# Side-chain replacements in a minibinder against a BON domain-containing protein

Arginine was the most distinctive residue of the target site, recurring along a helix beside exposed leucine and valine side chains. The target was a BON domain-containing protein from Ancylobacter mangrovi, and the binder was a 70-residue minibinder. Nothing was measured in a laboratory; all structures and outcomes were computed predictions.

Target sequence: MSERMLQERAADALRRDGRIDASRISVAAKGGVVTLSGRVGSYAEKAIAARIVTALPGVRHVEEDLGIACRRPSPSVDHAIALRARVRLLRSPTFPGGIEVTVRNGRVTLKGCVANWHQAALAEAAVEDIRGVTGVDNLLTIGSAPANGPQPRPASRMH

Starting binder sequence: EPPIFFLSSDESIDELIEAILEDYREDGYSNARIDRGPPTRNEDGDEVITLRVYDDDDNLLATFTVIRPN

Here is the predicted structure of the unmutated complex.
């Protein structure tokens, strides 16, 4: 299969898939290696694009050079980042329950109590690598005696 | 015991499923999938859904209990 034919098939397969916006994806093919470059709207679209091309006949390897582009600032992007952060913190046995996450324009704020400063630093590190995060405001406090320390926060479900 | 995720009124189960899958894929489970159990009700009337995460060999990686308050 010629390099041009493989490139056209890859571009066409990406364009036909309704789960991704392929309008900002460029495709090149050389020696069975397909390079995807440009921008997609989410991490899920990035993974879907790679999977589509990897399944094509004649593809030996897929190189991804895809960035995530938020076409517009929106609360739905911040919503997705917050959900990802809550999942990541919940999955880790290192972090106590009750860490509050809010996100505004890609900036994550962490509030709550942790056992020590190592846990506070690990919580920040766990969320700062999430796609779309532009910064982290770490407002976590170290656990203390309840009578003399910061009051535990009520569960966010109260409001 | 499975971790409990409380959904807020502006969150959907589909959004949570994608967030979980994306996190497992970043951990190297590129073909992770989720089986969504049938919704049930607890004593408080909340909707309870069990999510089970599998790898591509059908090994169970994790279970999540999702509660949607009624």
């Amino acid at each position: 299969m010629s390099e041009r034919m493989l490139q056209e098939r890859a571009a066409d397969a990406l364009r036909r898939d309704g789960r991704i916006d392929a309008s900002r994806i460029s495709v090149a093919a050389k020696g069975g290696v397909v390079t995807l470059s440009g921008r997609v709207g989410s991490y899920a679209e990035k993974a879907i694009a790679a999977r589509i091309v990897t399944a094509l006949p004649g593809v030996r390897h897929v190189e991804e050079d895809l960035g995530i582009a938020c076409r517009r600032p929106s609360p739905s992007v911040d919503h997705a980042i917050a959900l990802r952060a809550r999942v990541r913190l919940l999955r880790s046995p290192t972090f106590p329950g009750g860490i509050e996450v809010t996100v505004r324009n890609g900036r994550v704020t962490l509030k709550g109590c942790v056992a020590n400063w190592h846990q506070a630093a690990l919580a920040e590190a766990a969320v700062e690598d999430i796609r779309g995060v532009t910064g982290v405001d770490n407002l976590l406090t170290i656990g203390s005696a309840p009578a003399n320390g910061p009051q535990p926060r009520p569960a966010s479900r109260m409001h | 015991e499975p971790p409990i995720f409380f959904l807020s009124s502006d969150e959907s189960i589909d959004e949570l499923i994608e967030a979980i899958l994306e996190d497992y894929r970043e951990d190297g489970y590129s073909n992770a999938r989720i089986d969504r159990g049938p919704p049930t009700r607890n004593e408080d009337g909340d909707e309870v859904i069990t999510l089970r995460v599998y790898d591509d060999d059908d090994n169970l990686l994790a279970t999540f209990t999702v509660i949607r308050p009624n």

In the starting model, the binder's first strand laid F5 against target L83, R86, V87 and L90. Its first helix placed A19 and I20 on the same patch and presented E22, D23, E26 and D27 to the cluster of target R84, R88 and R91. Each mutant was made from, and compared with, the best design so far, called the parent sequence.

## D27→Y

With D27→Y in place, the binder was predicted to bind the target less well. In the first helix, D27 had formed a salt bridge with target R91. The tyrosine instead lay against target R88 and hydrogen-bonded to R88 and D129, while the binder shifted and its D23 stopped packing against R91. The new contacts apparently did not make up for those lost at R91, and the starting sequence was retained.

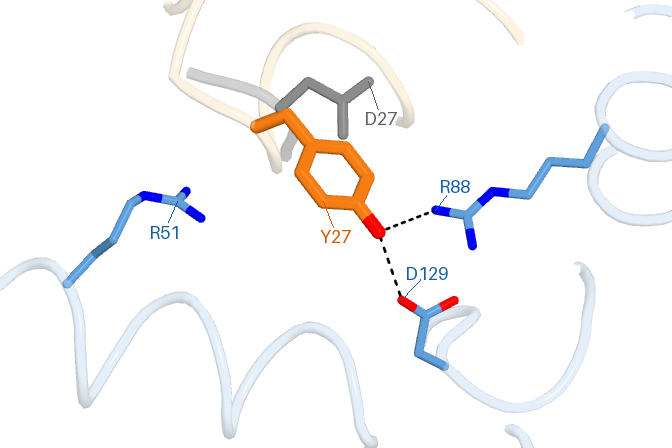
D27→Y is shown with the old side chain in gray, the new one in orange, and target R51, R88 and D129 in blue. In every panel, a dashed line is a polar contact in that particular model; a bond that most other predictions lack is treated as absent in the text.

## E11→D and E15→H

When E11→D and E15→H were applied together, predicted binding stayed about level. The shorter acid at binder loop position 11 kept the salt bridge to target R86 and the contact with L83, but no longer reached H79. In the helix, H15 lost the glutamate's hydrogen bond to target H79 and only grazed L83. These H79 contacts therefore seemed dispensable, and neither replacement was kept.

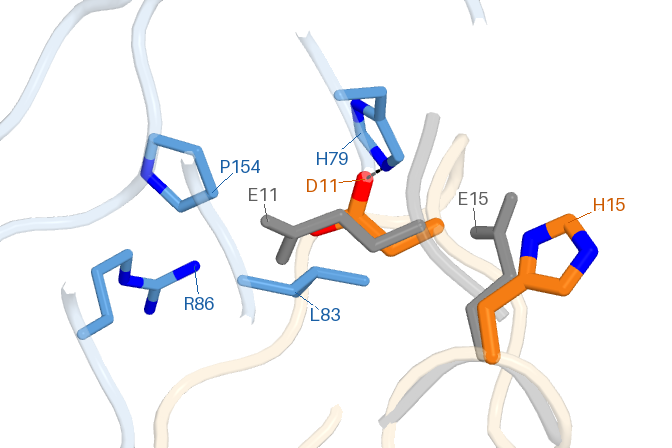
E11→D and E15→H are shown with target H79, L83, R86 and P154.

## A19→N and E22→L

According to the prediction, the mutant carrying A19→N and E22→L bound less well than the parent sequence. Binder N19 rested on target L83 and R84 as alanine had, whereas L22, a helical turn away, gave up both packing and a salt bridge with R84. The cost may have come from losing that charge pair or from putting a polar amide against a leucine; this mutant could not separate the two. Both replacements were discarded.

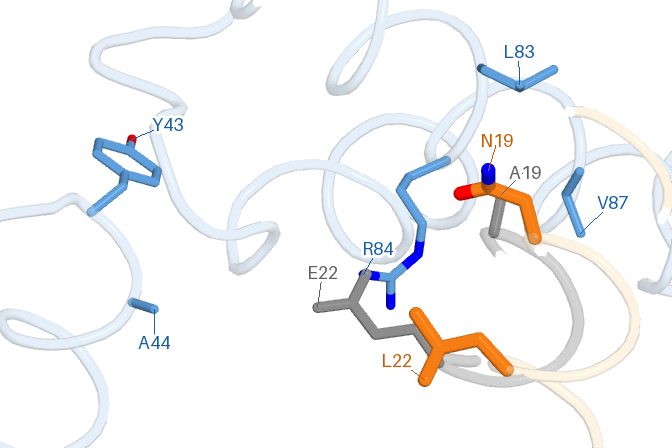
A19→N and E22→L are shown with nearby target residues, including L83, R84 and V87.

## P3→Y

Predicted binding by the P3→Y mutant surpassed that of the parent sequence. Proline in the binder's first strand had contacted only target L90. Tyrosine covered both L90 and R91 and hydrogen-bonded to the R91 backbone, and in the adjusted pose binder D23 also packed against target R88. The larger ring probably helped by spanning the leucine and the nonpolar stem of the arginine. Y3 was carried forward.

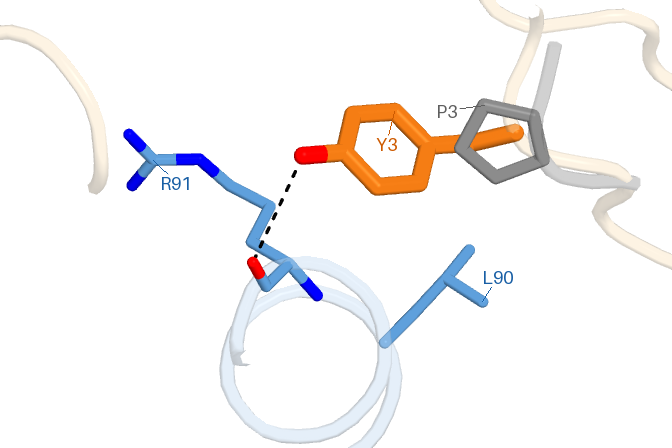
P3→Y is shown with target L90 and R91, with the old binder overlaid on the new pose.

## E26→Y and G37→L

With E26→Y and G37→L in place, the binder was expected to bind better. Helix position 26 exchanged salt bridges to target R84 and R88 for packing against R88 and D129 and a hydrogen bond to D129, and the pose moved. Binder loop position 37 made no lasting target contact as either residue. The tyrosine was thus the likelier contributor, although it was not tested alone. Both replacements entered the parent sequence.

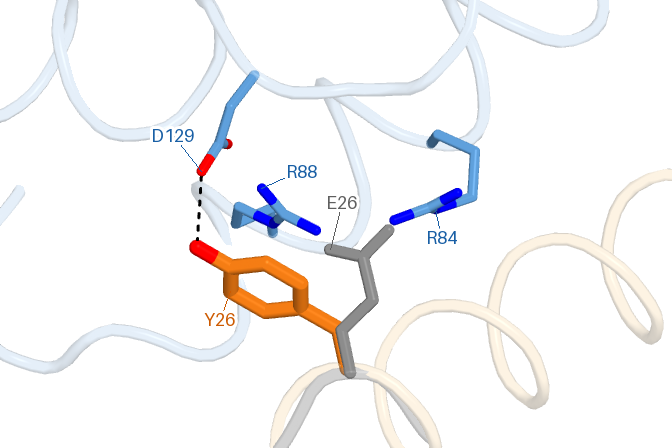
E26→Y is shown with target R84, R88 and D129.

## I4→V

When I4→V was applied, computed binding stayed essentially flat. Both side chains at this strand position only brushed target L90, so removing one carbon probably changed little at the interface. Binder E15 gained a hydrogen bond to target H79 without evident benefit, and I4 was retained.

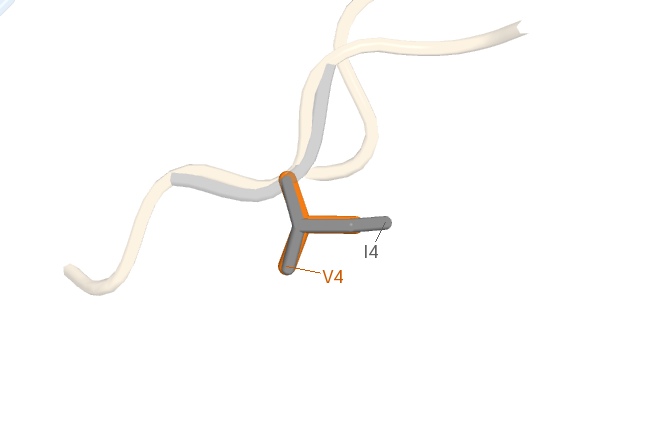
I4→V is shown with no target residue near enough to be drawn.

## E22→A

The prediction indicated that the E22→A mutant bound about as well as the parent sequence. By this stage, binder E22 made only marginal contact with target R84, and alanine packed against the same arginine. In this pose there was no salt bridge to lose, which may explain the tolerance. The replacement was not adopted.

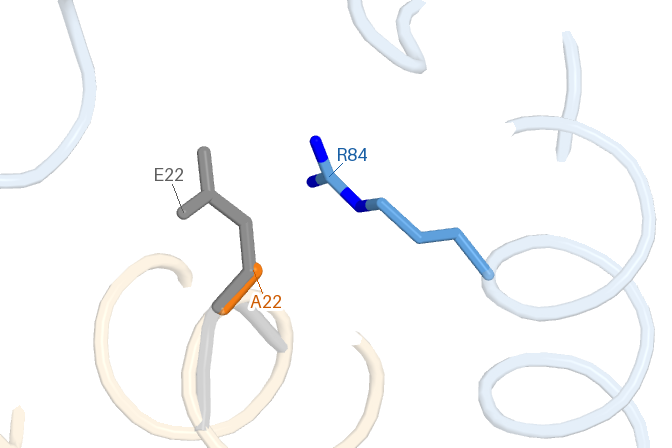
E22→A is shown beside target R84.

## D23→R

Predicted binding by the D23→R mutant trailed far behind that of the parent sequence. From the binder helix, D23 had packed against target V87, R88 and R91 and formed salt bridges with both arginines. R23 still touched V87 and R88 and hydrogen-bonded to the V87 backbone, but the salt bridges were gone. The binder also moved, losing the Y3 packing and the Y24 hydrogen bond to target R91. Repulsion between like charges was the probable cause, and the mutant was rejected.

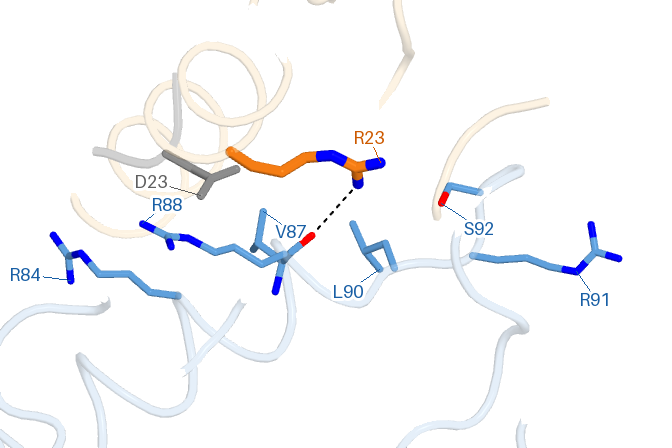
D23→R is shown with target R84, V87, R88, L90, R91 and S92.

## D23→V

With D23→V in place, the binder was modelled as binding less well. Valine made packing contacts with target R84, V87 and R91 but could not form salt bridges. As the pose changed, binder Y26 lost its hydrogen bond to target D129, and binder F64 moved from target R91 to V87. The penalty was smaller than with arginine, consistent with a position that preferred a negative charge to none, and none to a positive one. D23 was retained.

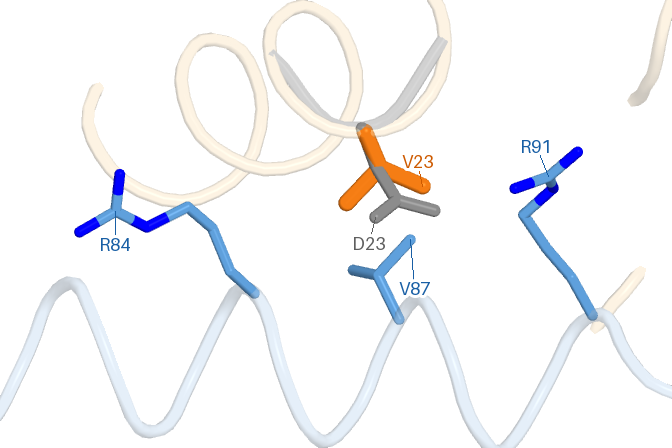
D23→V is shown with target R84, V87 and R91.

## Y26→F

When Y26→F was introduced, predicted binding held steady. Phenylalanine preserved the packing against target R88 and D129 but lacked the hydroxyl that had bonded to D129. Elsewhere, binder E15 gained a hydrogen bond to target H79. The result suggested that the ring mattered more than the hydroxyl at this helix position. The parent sequence kept Y26.

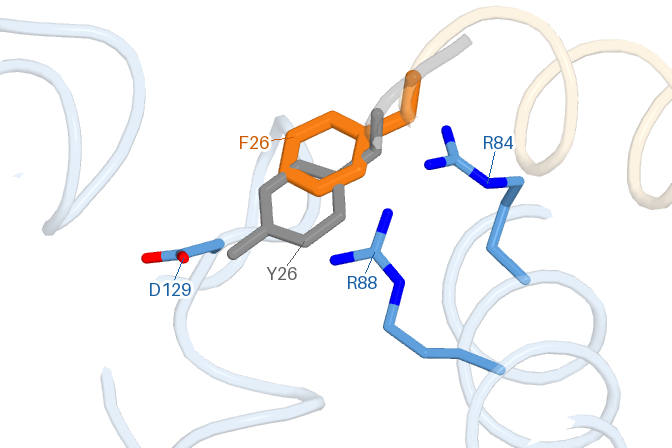
Y26→F is shown with target R84, R88 and D129.

## F6→M

According to the prediction, the F6→M mutant bound much like the parent sequence. Methionine lost the ring's contacts with target P154 and M158, near the end of the target chain, while the binder strand kept its backbone hydrogen bond to target R86. Such a bond needs no particular side chain, which could account for the result. F6 stayed in place.

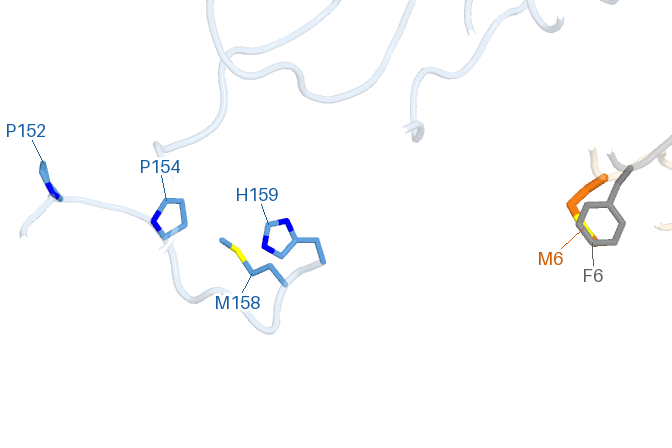
F6→M is shown with target P152, P154, M158 and H159.

## E11→Q

Computed binding by the E11→Q mutant resembled that of the parent sequence. Glutamine, similar in size to glutamate but uncharged, remained against target H79 and lost the salt bridge to R86. This charge pair from a binder loop appeared to contribute little, unlike those at helix position 23. The replacement was not carried forward.

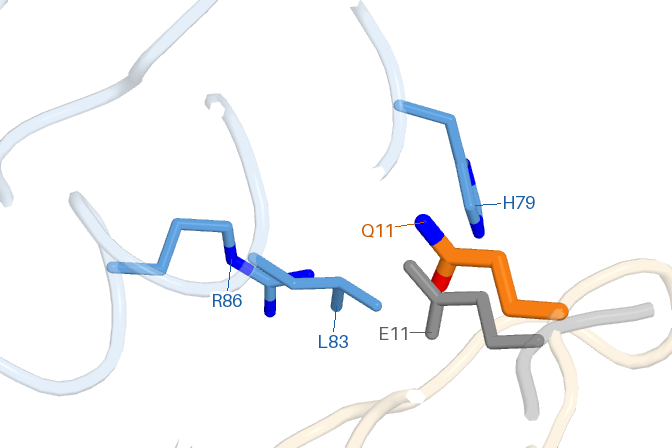
E11→Q is shown with target H79, L83 and R86.

## I4→Q

With I4→Q in place, the binder was expected to bind about equally well. Glutamine, like isoleucine and valine, scarcely reached target L90. Tolerance of both polar and nonpolar residues suggested that this strand side chain had little part in the interface. The parent sequence was unchanged.

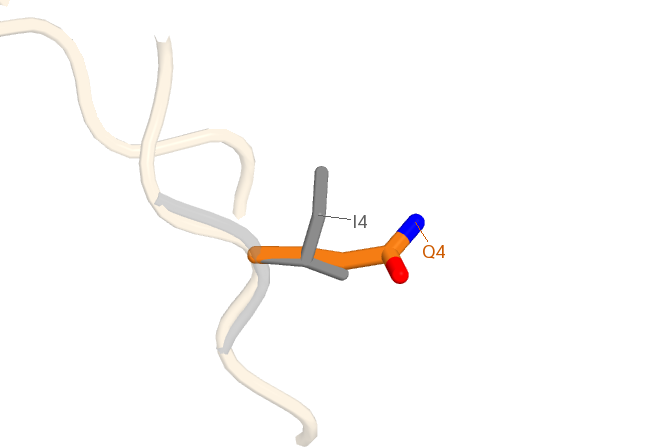
I4→Q is shown without target residues, as none lay close enough to be drawn.

## F6→L

When F6→L was applied, predicted binding remained level. Leucine kept the backbone hydrogen bond to target R86 and lost the packing against P154 and M158, while binder E15 picked up a hydrogen bond to target H79. As with methionine, the ring's contacts with the target's tail seemed unnecessary. Leucine was not adopted.

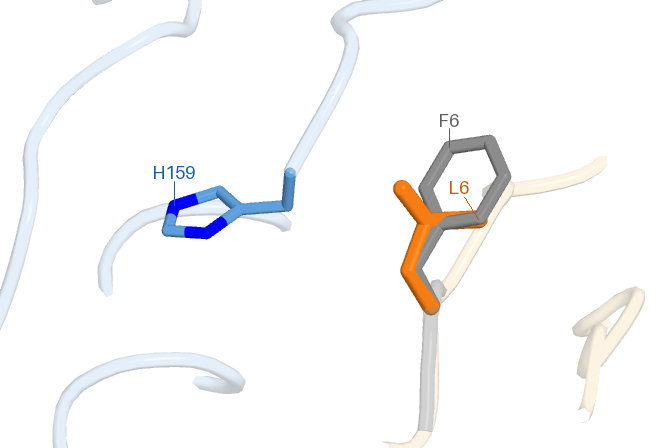
F6→L is shown near target H159.

## E15→P and D23→E

According to the prediction, the mutant combining E15→P and D23→E bound better than the parent sequence. The longer acid at binder position 23 formed salt bridges with target R84 and R88 instead of R88 and R91, and still packed against V87 and R88. Binder P15 only skimmed target H79 and L83. Elsewhere, binder F64 gained contact with target V87, and binder E11 traded its salt bridge with target R86 for a hydrogen bond to H79.

Glutamate may have fitted the arginine cluster better, and proline may have suited a position early in the helix, but their contributions were not separated. Both replacements were carried forward.

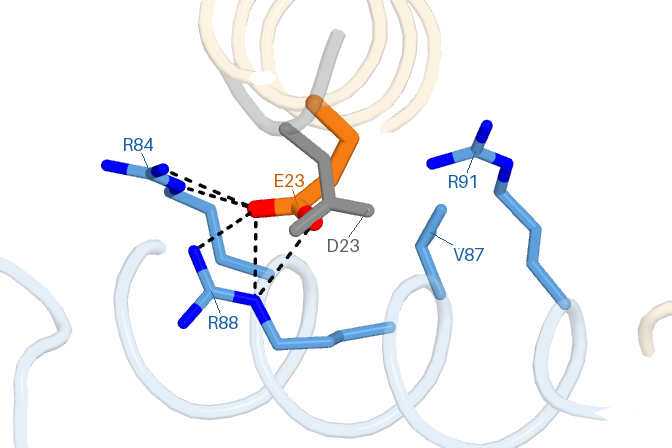
D23→E is shown with target R84, V87, R88 and R91.

## L16→Y

Modelled binding by the L16→Y mutant fell far short of that of the parent sequence. In the binder helix, L16 had made only light contact with target L83 and V87. Tyrosine packed against target L83 and M158, but the binder was displaced and its F5 lost contact with target L83, R86 and V87. The bulkier ring apparently crowded F5 off the hydrophobic patch. L16 was retained.

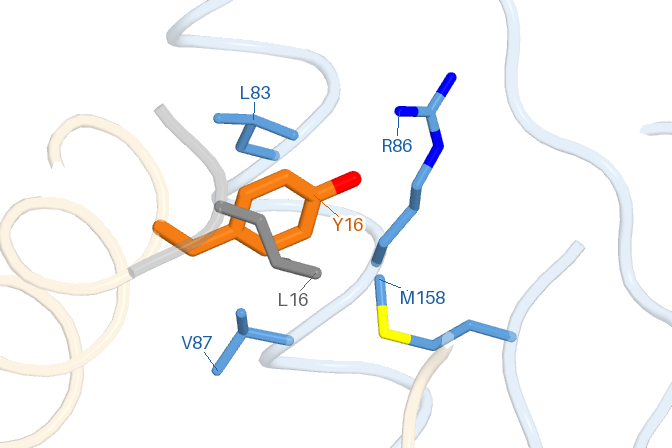
L16→Y is shown with target L83, R86, V87 and M158.

## Y3→D and E23→D

With Y3→D and E23→D in place, the binder was predicted to bind far less well. Binder D3 touched target L90 but no longer covered R91, and binder F64 lost contact with target V87. Binder D23, by contrast, formed salt bridges with target R84, R88 and R91. Because aspartate had served at position 23 in earlier parent sequences, loss of the Y3 ring was a plausible main cause, although the reversion may also have contributed. Neither replacement was kept.

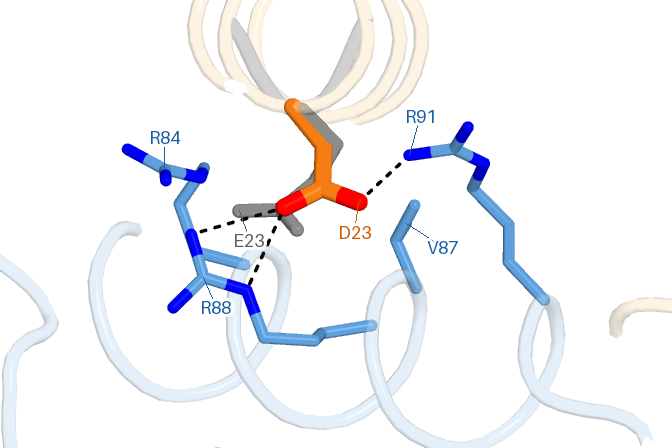
E23→D is shown with target R84, V87, R88 and R91.

## P15→R and E23→F

When P15→R and E23→F were applied together, predicted binding dropped sharply. The mutant could not be placed reliably on the target, so no new contacts were available to explain the result. Phenylalanine removed the acid that had paired with target R84 and R88, and arginine added positive charge near an already basic surface. Either could have been harmful, and both were discarded.

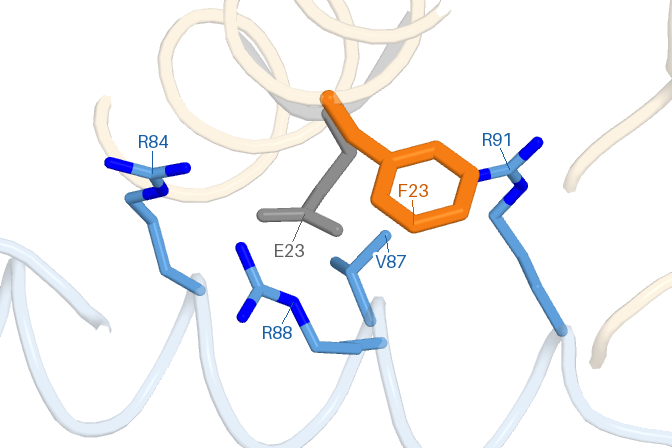
E23→F is shown with target R84, V87, R88 and R91, with the mutant overlaid on the pose of the parent sequence.

## Final design and preferences of the site

The best design was the one produced by E15→P and D23→E, which also carried P3→Y, E26→Y and G37→L. It was predicted to bind far better than the starting sequence, and its interface was modelled with confidence.

Final binder sequence: EPYIFFLSSDESIDPLIEAILEEYRYDGYSNARIDRLPPTRNEDGDEVITLRVYDDDDNLLATFTVIRPN

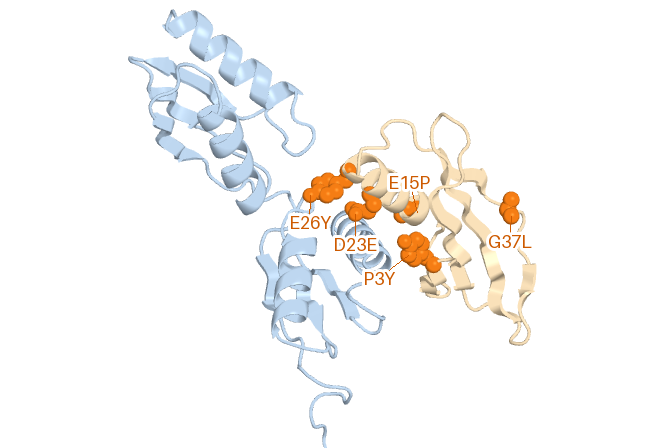
The final complex is shown with the target in pale blue, the binder in pale orange, and side chains that differ from the start as orange spheres.

The predictions favored hydrophobic cover for target L83, V87 and L90, supplied by binder Y3, F5, A19, I20 and F64, although F5, I20 and F64 were never varied. They also favored rings laid against arginines: tyrosine at binder position 3 against target R91, and tyrosine or phenylalanine at position 26, tested only alongside L37, against target R88. Binder positions 4, 6 and 11 tolerated the replacements tried, with position 6 apparently acting through its backbone.

Negative charge was favored at particular places. Binder position 23 called for an acid facing the arginine cluster, with glutamate best when accompanied by P15, and position 27 did better with an aspartate paired to target R91 than with tyrosine. The predictions disfavored a basic or nonpolar residue at binder position 23, the combinations of N19 with L22 and of D3 with D23, and a bulky ring at position 16, where leucine left F5 seated on the hydrophobic patch.